Fitting a minibinder to a helix-turn-helix protein

The target, a helix-turn-helix protein from Gammaproteobacteria, poses a problem of mixed chemistry. Its surface sets greasy side chains among arginines and lysines, so a partner must cover nonpolar patches while accommodating the charges beside them.

Target sequence: MPTLRPIKPTERSAQREHLEQALANGDVTIGQAIKTIRRDWMGIPQKRMAEIAGISVGTLSSIERDSGNVTVANINRVLRVFGGYLNIRLK

Starting binder, 88 residues: SRRMLKVMMDYLRLILYHLENALSYLDAIAKNGPPELRESARKAYKTLAKIYDTVYSMYEKAKAMREELAKLMTEEELKEEEEEEEED

The predicted pose of the binder on its target:
């Protein structure tokens, strides 16, 4: 159970840029990105994130696992917690 | 209670996450923003960094308080609580 440690602002910027690039390249799904932010960057459990987002823990679990029955509305509720938003990228 | 302290620790982590993002944006403005905004961004960064340190200290204190309360619990109680906290 590692202790979460503070991260430098430049490291946060690099983390964010790397994740955005991985999403754009198709190397990471939306669910995988949400899990990375929740677990690895914030360090909070699914139960707490779901409570804050106003969804069930099962719904959050489905979102993070890329389940096929996830709604855009519920993804937006989760993204709102960490200041993210859905966008369309056109190549 | 230990559960309340965990809730507080989770909220403090959320606050720290957003402060880290704000610091990263202020750092970018200080380095690459319009020249007339750079000094203001550096001043804002310094102020926000002090707030970050305060919130981080609050988190560490809550963590230490929670660890002290663990000494009053059985191993079975601690195991159950740890399972509750660890998701994935």
């Amino acid at each position: 159970m590692p202790t979460l440690r503070p991260i430098k602002p430049t490291e946060r910027s690099a983390q964010r840029e790397h994740l955005e690039q991985a999403l754009a390249n198709g190397d990471v799904t939306i669910g995988q990105a949400i899990k990375t932010i929740r677990r690895d960057w914030m360090g909070i459990p699914q139960k707490r994130m779901a409570e804050i987002a106003g969804i069930s823990v099962g719904t959050l679990s489905s979102i993070e696992r890329d389940s096929g029955n996830v709604t855009v509305a519920n993804i937006n509720r989760v993204l709102r917690v960490f200041g993210g938003y859905l966008n369309i990228r056109l190549k | 209670s230990r559960r309340m302290l965990k809730v507080m620790m989770d909220y403090l982590r959320l606050i720290l996450y957003h402060l880290e993002n704000a610091l990263s944006y202020l750092d970018a403005i200080a380095k690459n923003g319009p020249p007339e905004l750079r000094e203001s961004a550096r001043k804002a960064y310094k102020t926000l960094a002090k707030i970050y340190d305060t919130v981080y200290s609050m988190y560490e204190k809550a963590k230490a308080m929670r660890e002290e309360l663990a000494k009053l619990m059985t191993e079975e109680e601690l195991k159950e609580e740890e399972e509750e906290e660890e998701e994935d």

All structures and binding effects here are computed, not measured, and may be mistaken. Each round makes substitutions in the incumbent, the best design so far, and is judged against it.

Q: Does V7A+A62I do anything to predicted binding?

A: Yes, it strengthens it, and this variant becomes the incumbent. In the binder's first helix, V7 rests against target R48, which the smaller alanine only grazes. Position 62, in the second helix, has no lasting target contact either way. Binder R13 gains contact with target I44, and binder E20 with target R12. The helix may settle differently, but neither substitution can be credited alone.

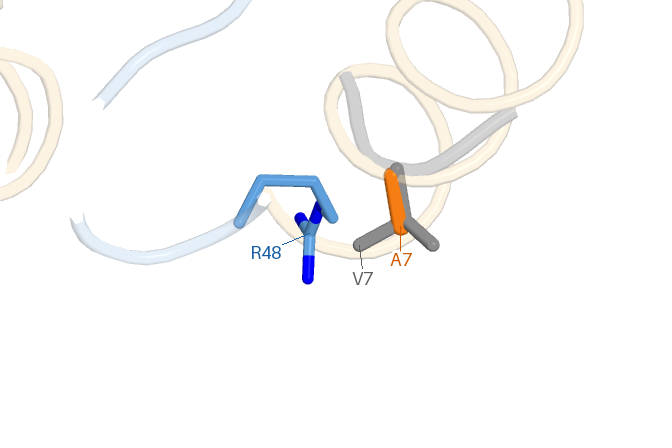
V7A beside target R48, with the old side chain gray, the new one orange and target residues blue. The close-ups each come from a single predicted structure, whose polar contacts are dashed; some don't hold up in repeat predictions, and the text doesn't count them.

Q: Is predicted binding gained or reduced with E87D?

A: Gained, and D87 is carried forward. In the binder's acidic tail, E87 lies against target M1, I44 and P45, and its backbone hydrogen-bonds to target R38. The shorter aspartate instead forms a salt bridge with R38 and touches target Q46. That charge pairing plausibly outweighs the repulsion from nearby target E64.

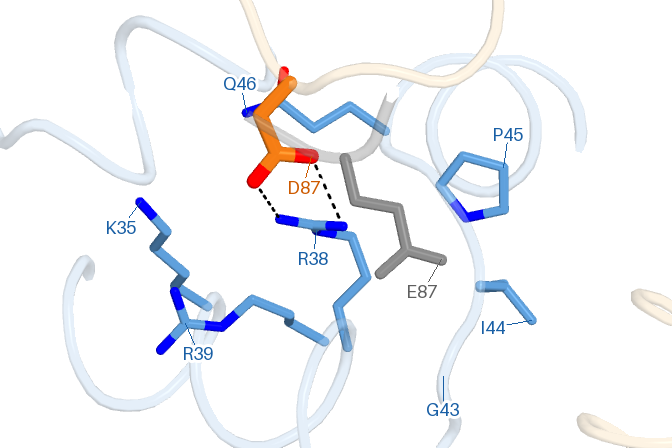
E87D with target R38, I44, P45, Q46 and their neighbors.

Q: Should I prioritize N21T when choosing which binders to make?

A: There is no particular reason to; predicted binding is about the same, so the incumbent stays. N21, in the first helix, hydrogen-bonds to target R12 and R16, whereas threonine merely brushes R16. Those bonds apparently add little, perhaps because water serves exposed arginines equally well.

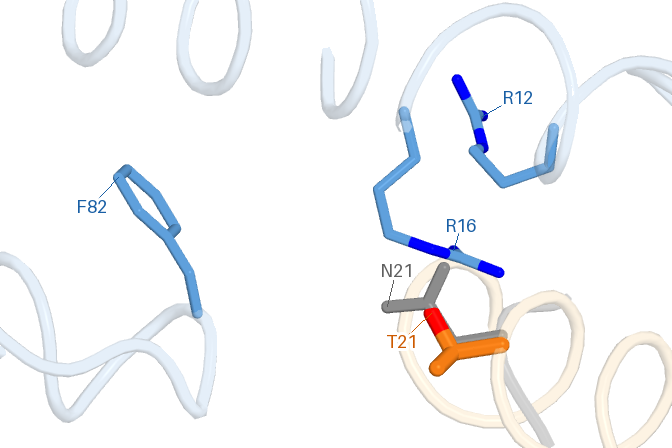
N21T with target R12, R16 and F82.

Q: Would A28E strengthen the binder's modelled grip?

A: No, it stays roughly where it was, and A28 remains. Neither residue makes steady contact with the target from this spot in the first helix, so the added acid seems to lack a partner.

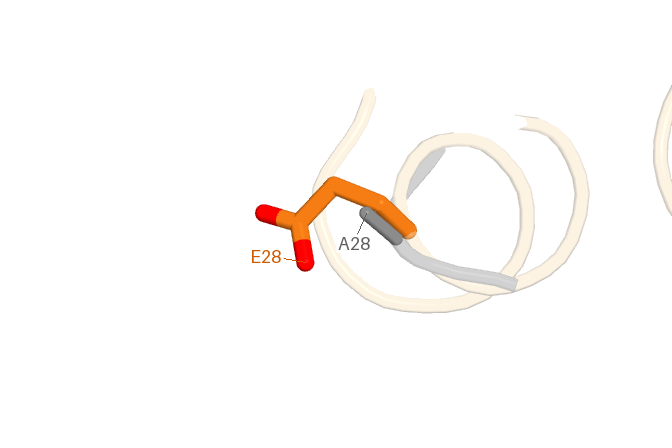
A28E, with no target residue close enough to draw.

Q: Does K63Y tend to improve or spoil predicted binding?

A: It seems to do neither, and is set aside. K63, in the second helix, skims target T3. Tyrosine lies against target M1 and P2 and hydrogen-bonds to the M1 backbone. A chain end is often mobile, which may be why these contacts earn nothing.

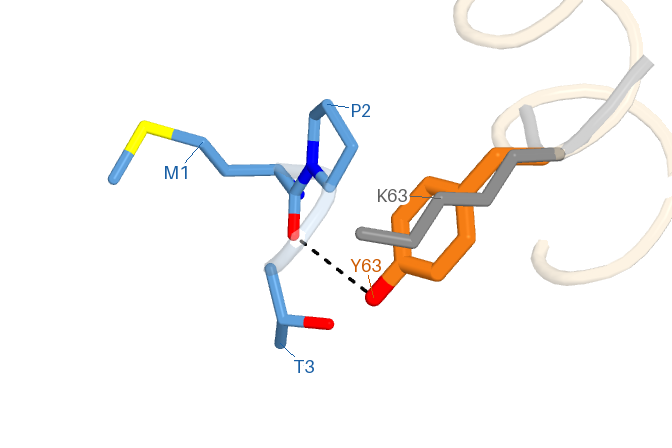
K63Y with target M1, P2 and T3.

Q: Is Y17M+N21L expected to bind worse than the incumbent, or better?

A: Far worse, so the incumbent stands. Y17, midway along the first helix, nestles among target R12, I37, W41, M42 and F82. Methionine loses R12 and W41, while L21 trades asparagine's hydrogen bonds for nonpolar contact with target R16. Since N21T gives up those bonds harmlessly, the missing ring is the likelier cause, though leucine could also contribute.

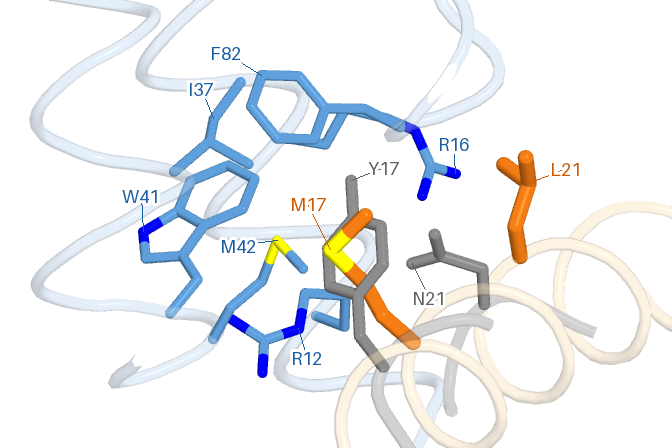
Y17M+N21L with target R12, R16, I37, W41, M42 and F82.

Q: Does A7Y+E20D+D87E change predicted binding at all?

A: Yes, it weakens it greatly, and all three are discarded. Y7 leans on target R48. In the same helix, D20 keeps the salt bridge to target R12 but loses glutamate's packing against it and target I7. E87 gives up the bridge to target R38, reversing an earlier gain. That reversal probably costs something, but the shares cannot be separated.

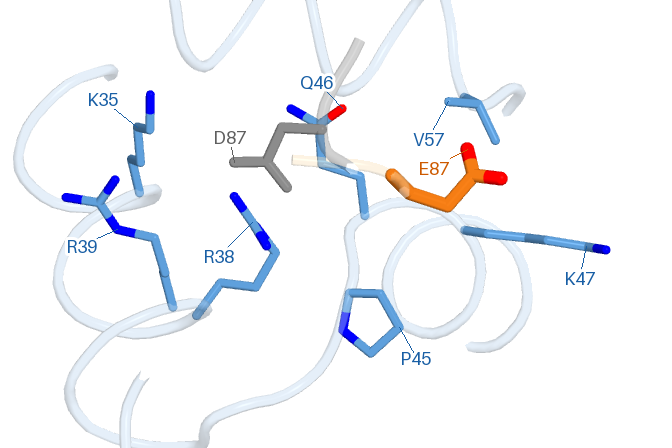
D87E with target R38, P45, Q46 and their neighbors.

Q: Is computed binding gained or reduced with Y52F?

A: Neither; it is essentially unchanged, and Y52 stays. Either ring, projecting from the second helix, sits against target P6, so the hydroxyl looks dispensable. Binder Y56 and Y59 lose touch with target L4 at no evident cost.

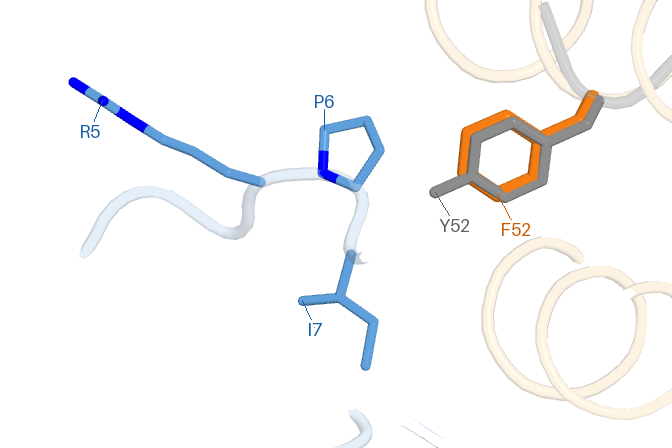
Y52F with target R5, P6 and I7.

Q: Does D88L deserve priority among the binders to make?

A: No; predicted binding falls, and D88 is retained. This terminal residue hydrogen-bonds through its backbone to target Q46 and R65, whereas leucine finds no stable contact. Although the lost bonds belong to the backbone, an acidic side chain may help hold the tail against this largely basic surface.

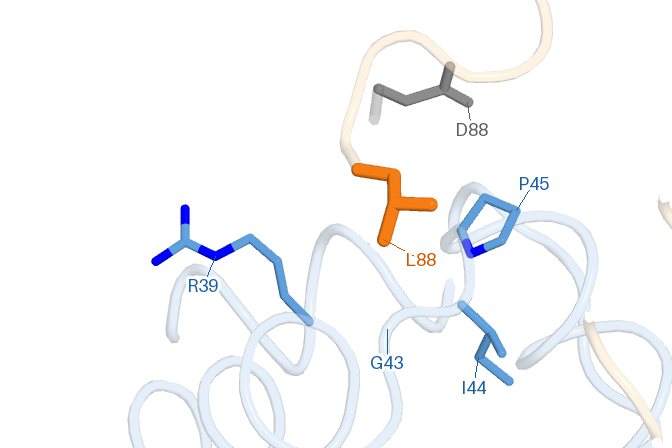
D88L, with the old binder laid onto the new pose, near target R39, G43, I44 and P45.

Q: Would Y17F+L23F+Y56F tighten the predicted grip?

A: Yes, it strengthens binding, and all three enter the incumbent. F17 keeps every neighbor the tyrosine had, and a ring without a hydroxyl may suit that mostly nonpolar pocket. F23, also in the first helix, only grazes target P9, as leucine does. In the second helix, F56 still covers target L4 and P6 but loses contact with target R5 and a hydrogen bond to the L4 backbone. The contacts do not reveal which substitution brings the gain.

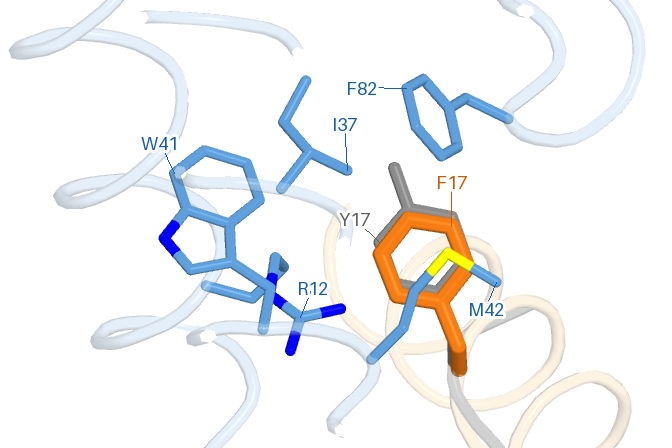
Y17F with target R12, I37, W41, M42 and F82.

Q: Does R13Q+Y25R+D87E tend to improve or spoil modelled binding?

A: It tends to spoil it, leaving the incumbent in place. In the first helix, Q13 preserves arginine's hydrogen bond to the target M42 backbone and adds one to target G43, but leaves target L4. R25 replaces tyrosine's hydrogen bond to target R16 with an encounter between positive charges. E87 again forfeits the bridge to target R38. Either electrostatic change could explain the decline.

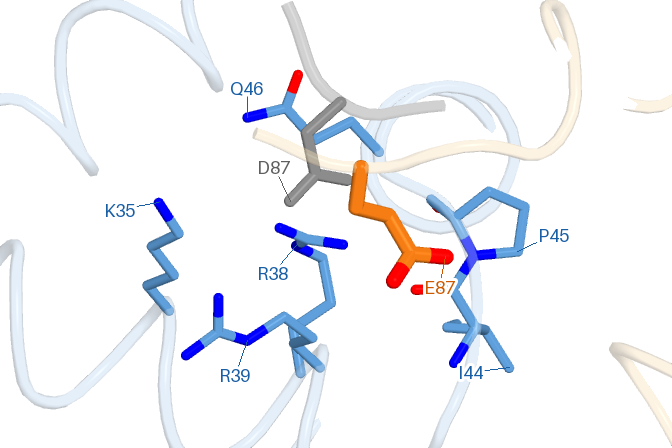
D87E with target R38, I44, P45 and their neighbors.

Q: Is the H18G variant a worse or better predicted binder than the incumbent?

A: Worse, so H18 stays. From the first helix, histidine hydrogen-bonds to the backbone of target V81 and rests on target F82. Glycine does neither, and binder F17 also loses target I37. The missing side chain probably matters, although glycine can also loosen a helix.

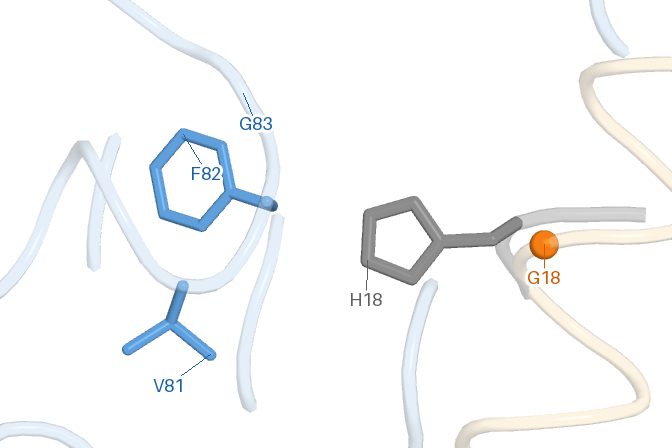
H18G with target V81, F82 and G83.

Q: Does L16V+S24N have any effect on computed binding?

A: Yes, it weakens it, and neither is adopted. Both sit in the first helix. V16 makes fuller contact with target L4 than leucine does. S24 fits against target P9 and R12 and hydrogen-bonds to target R16; asparagine exchanges all this for a bond to target S13. Binder Y25 loses R16 too. The larger residue may crowd this spot, but valine's poorer fit to helical geometry is another candidate.

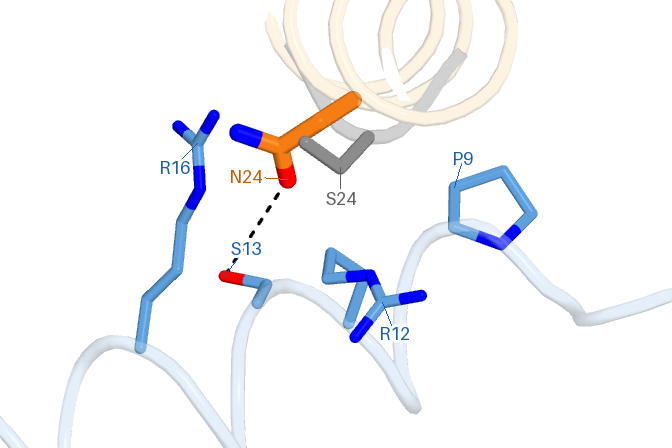
S24N with target P9, R12, S13 and R16.

Q: Is predicted binding gained or reduced with Y11F+R13F?

A: Reduced by a wide margin, and the incumbent holds. F11, in the first helix, keeps tyrosine's contacts with target R48 and I52. F13 still touches target L4 but cannot donate a hydrogen bond to the target M42 backbone. That makes position 13 the stronger suspect, without clearing position 11.

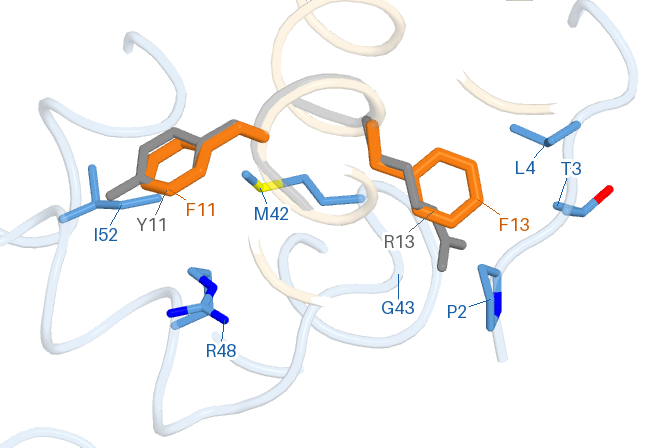
Y11F+R13F with target L4, M42, R48, I52 and their neighbors.

Q: Should D88E move up the list of binders to make?

A: Not particularly; expected binding is about level, and D88 remains. Glutamate keeps the backbone hydrogen bond to target Q46, adds others to target S61 and R65, and touches target V57. Taken with D88L, this suggests that acidic character matters more here than length.

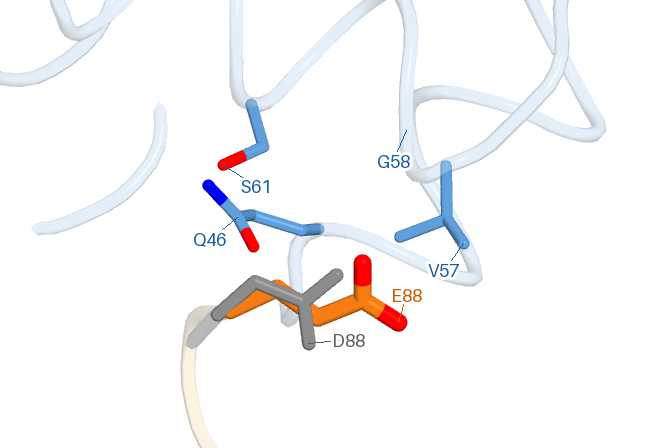
D88E with target Q46, V57, G58 and S61.

Q: Would Y11W+E20R+F56H strengthen the modelled grip?

A: No, it weakens it sharply, and the incumbent is kept. W11 holds target I52 but loses target R48, and H56 holds target L4 but loses target P6. R20 bonds to the backbone of target W41, abandoning target I7 and the salt bridge with target R12. The charge reversal is a plausible cause, though all three positions shed contacts.

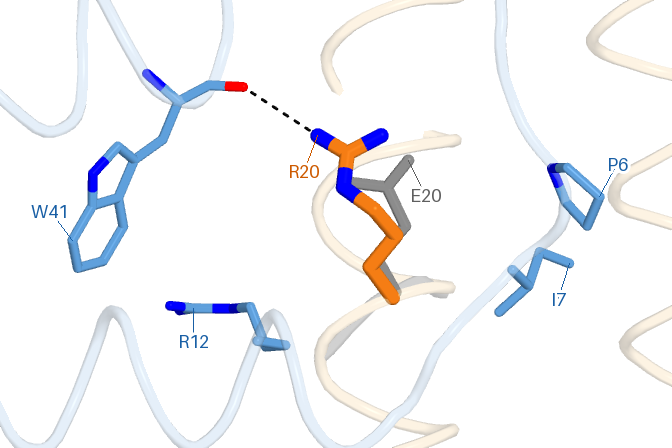
E20R with target P6, I7, R12 and W41.

The best design overall carries V7A+A62I, E87D and Y17F+L23F+Y56F, and is predicted to bind far better than the starting binder.

Final sequence: SRRMLKAMMDYLRLILFHLENAFSYLDAIAKNGPPELRESARKAYKTLAKIYDTVFSMYEKIKAMREELAKLMTEEELKEEEEEEEDD

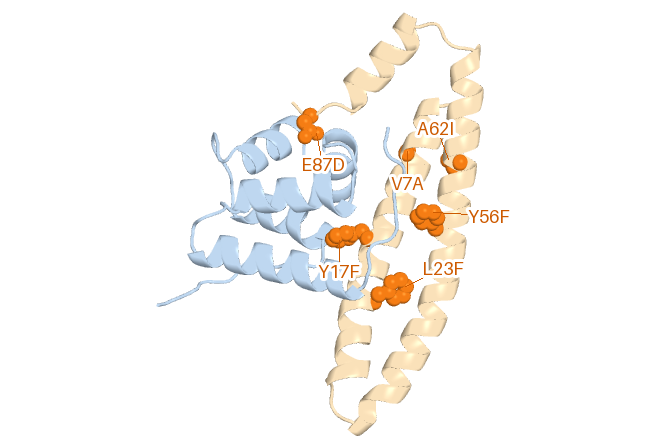
The final complex, with the target pale blue, the binder pale orange and side chains that differ from the start as orange spheres.

The predictions favor a first helix that places an aromatic ring at binder position 17 among target I37, W41, M42 and F82, with histidine at 18 reaching target V81. Polar partners surround this core: binder D10 for target R48, binder R13 for the target M42 backbone, binder E20 for target R12, and binder S24 and Y25 for target R16. Rings at binder 52 and 56 cover target P6, while the tail does best with aspartate at 87, facing target R38, and either acid at 88.

The models disfavor glycine at 18, leucine at 88 and glutamate at 87. Less certainly, because these appear only in combinations, they argue against losing the ring at 17, losing the hydrogen-bond donor at 13, enlarging 24, or placing arginine at 20 or 25 near the target's own arginines.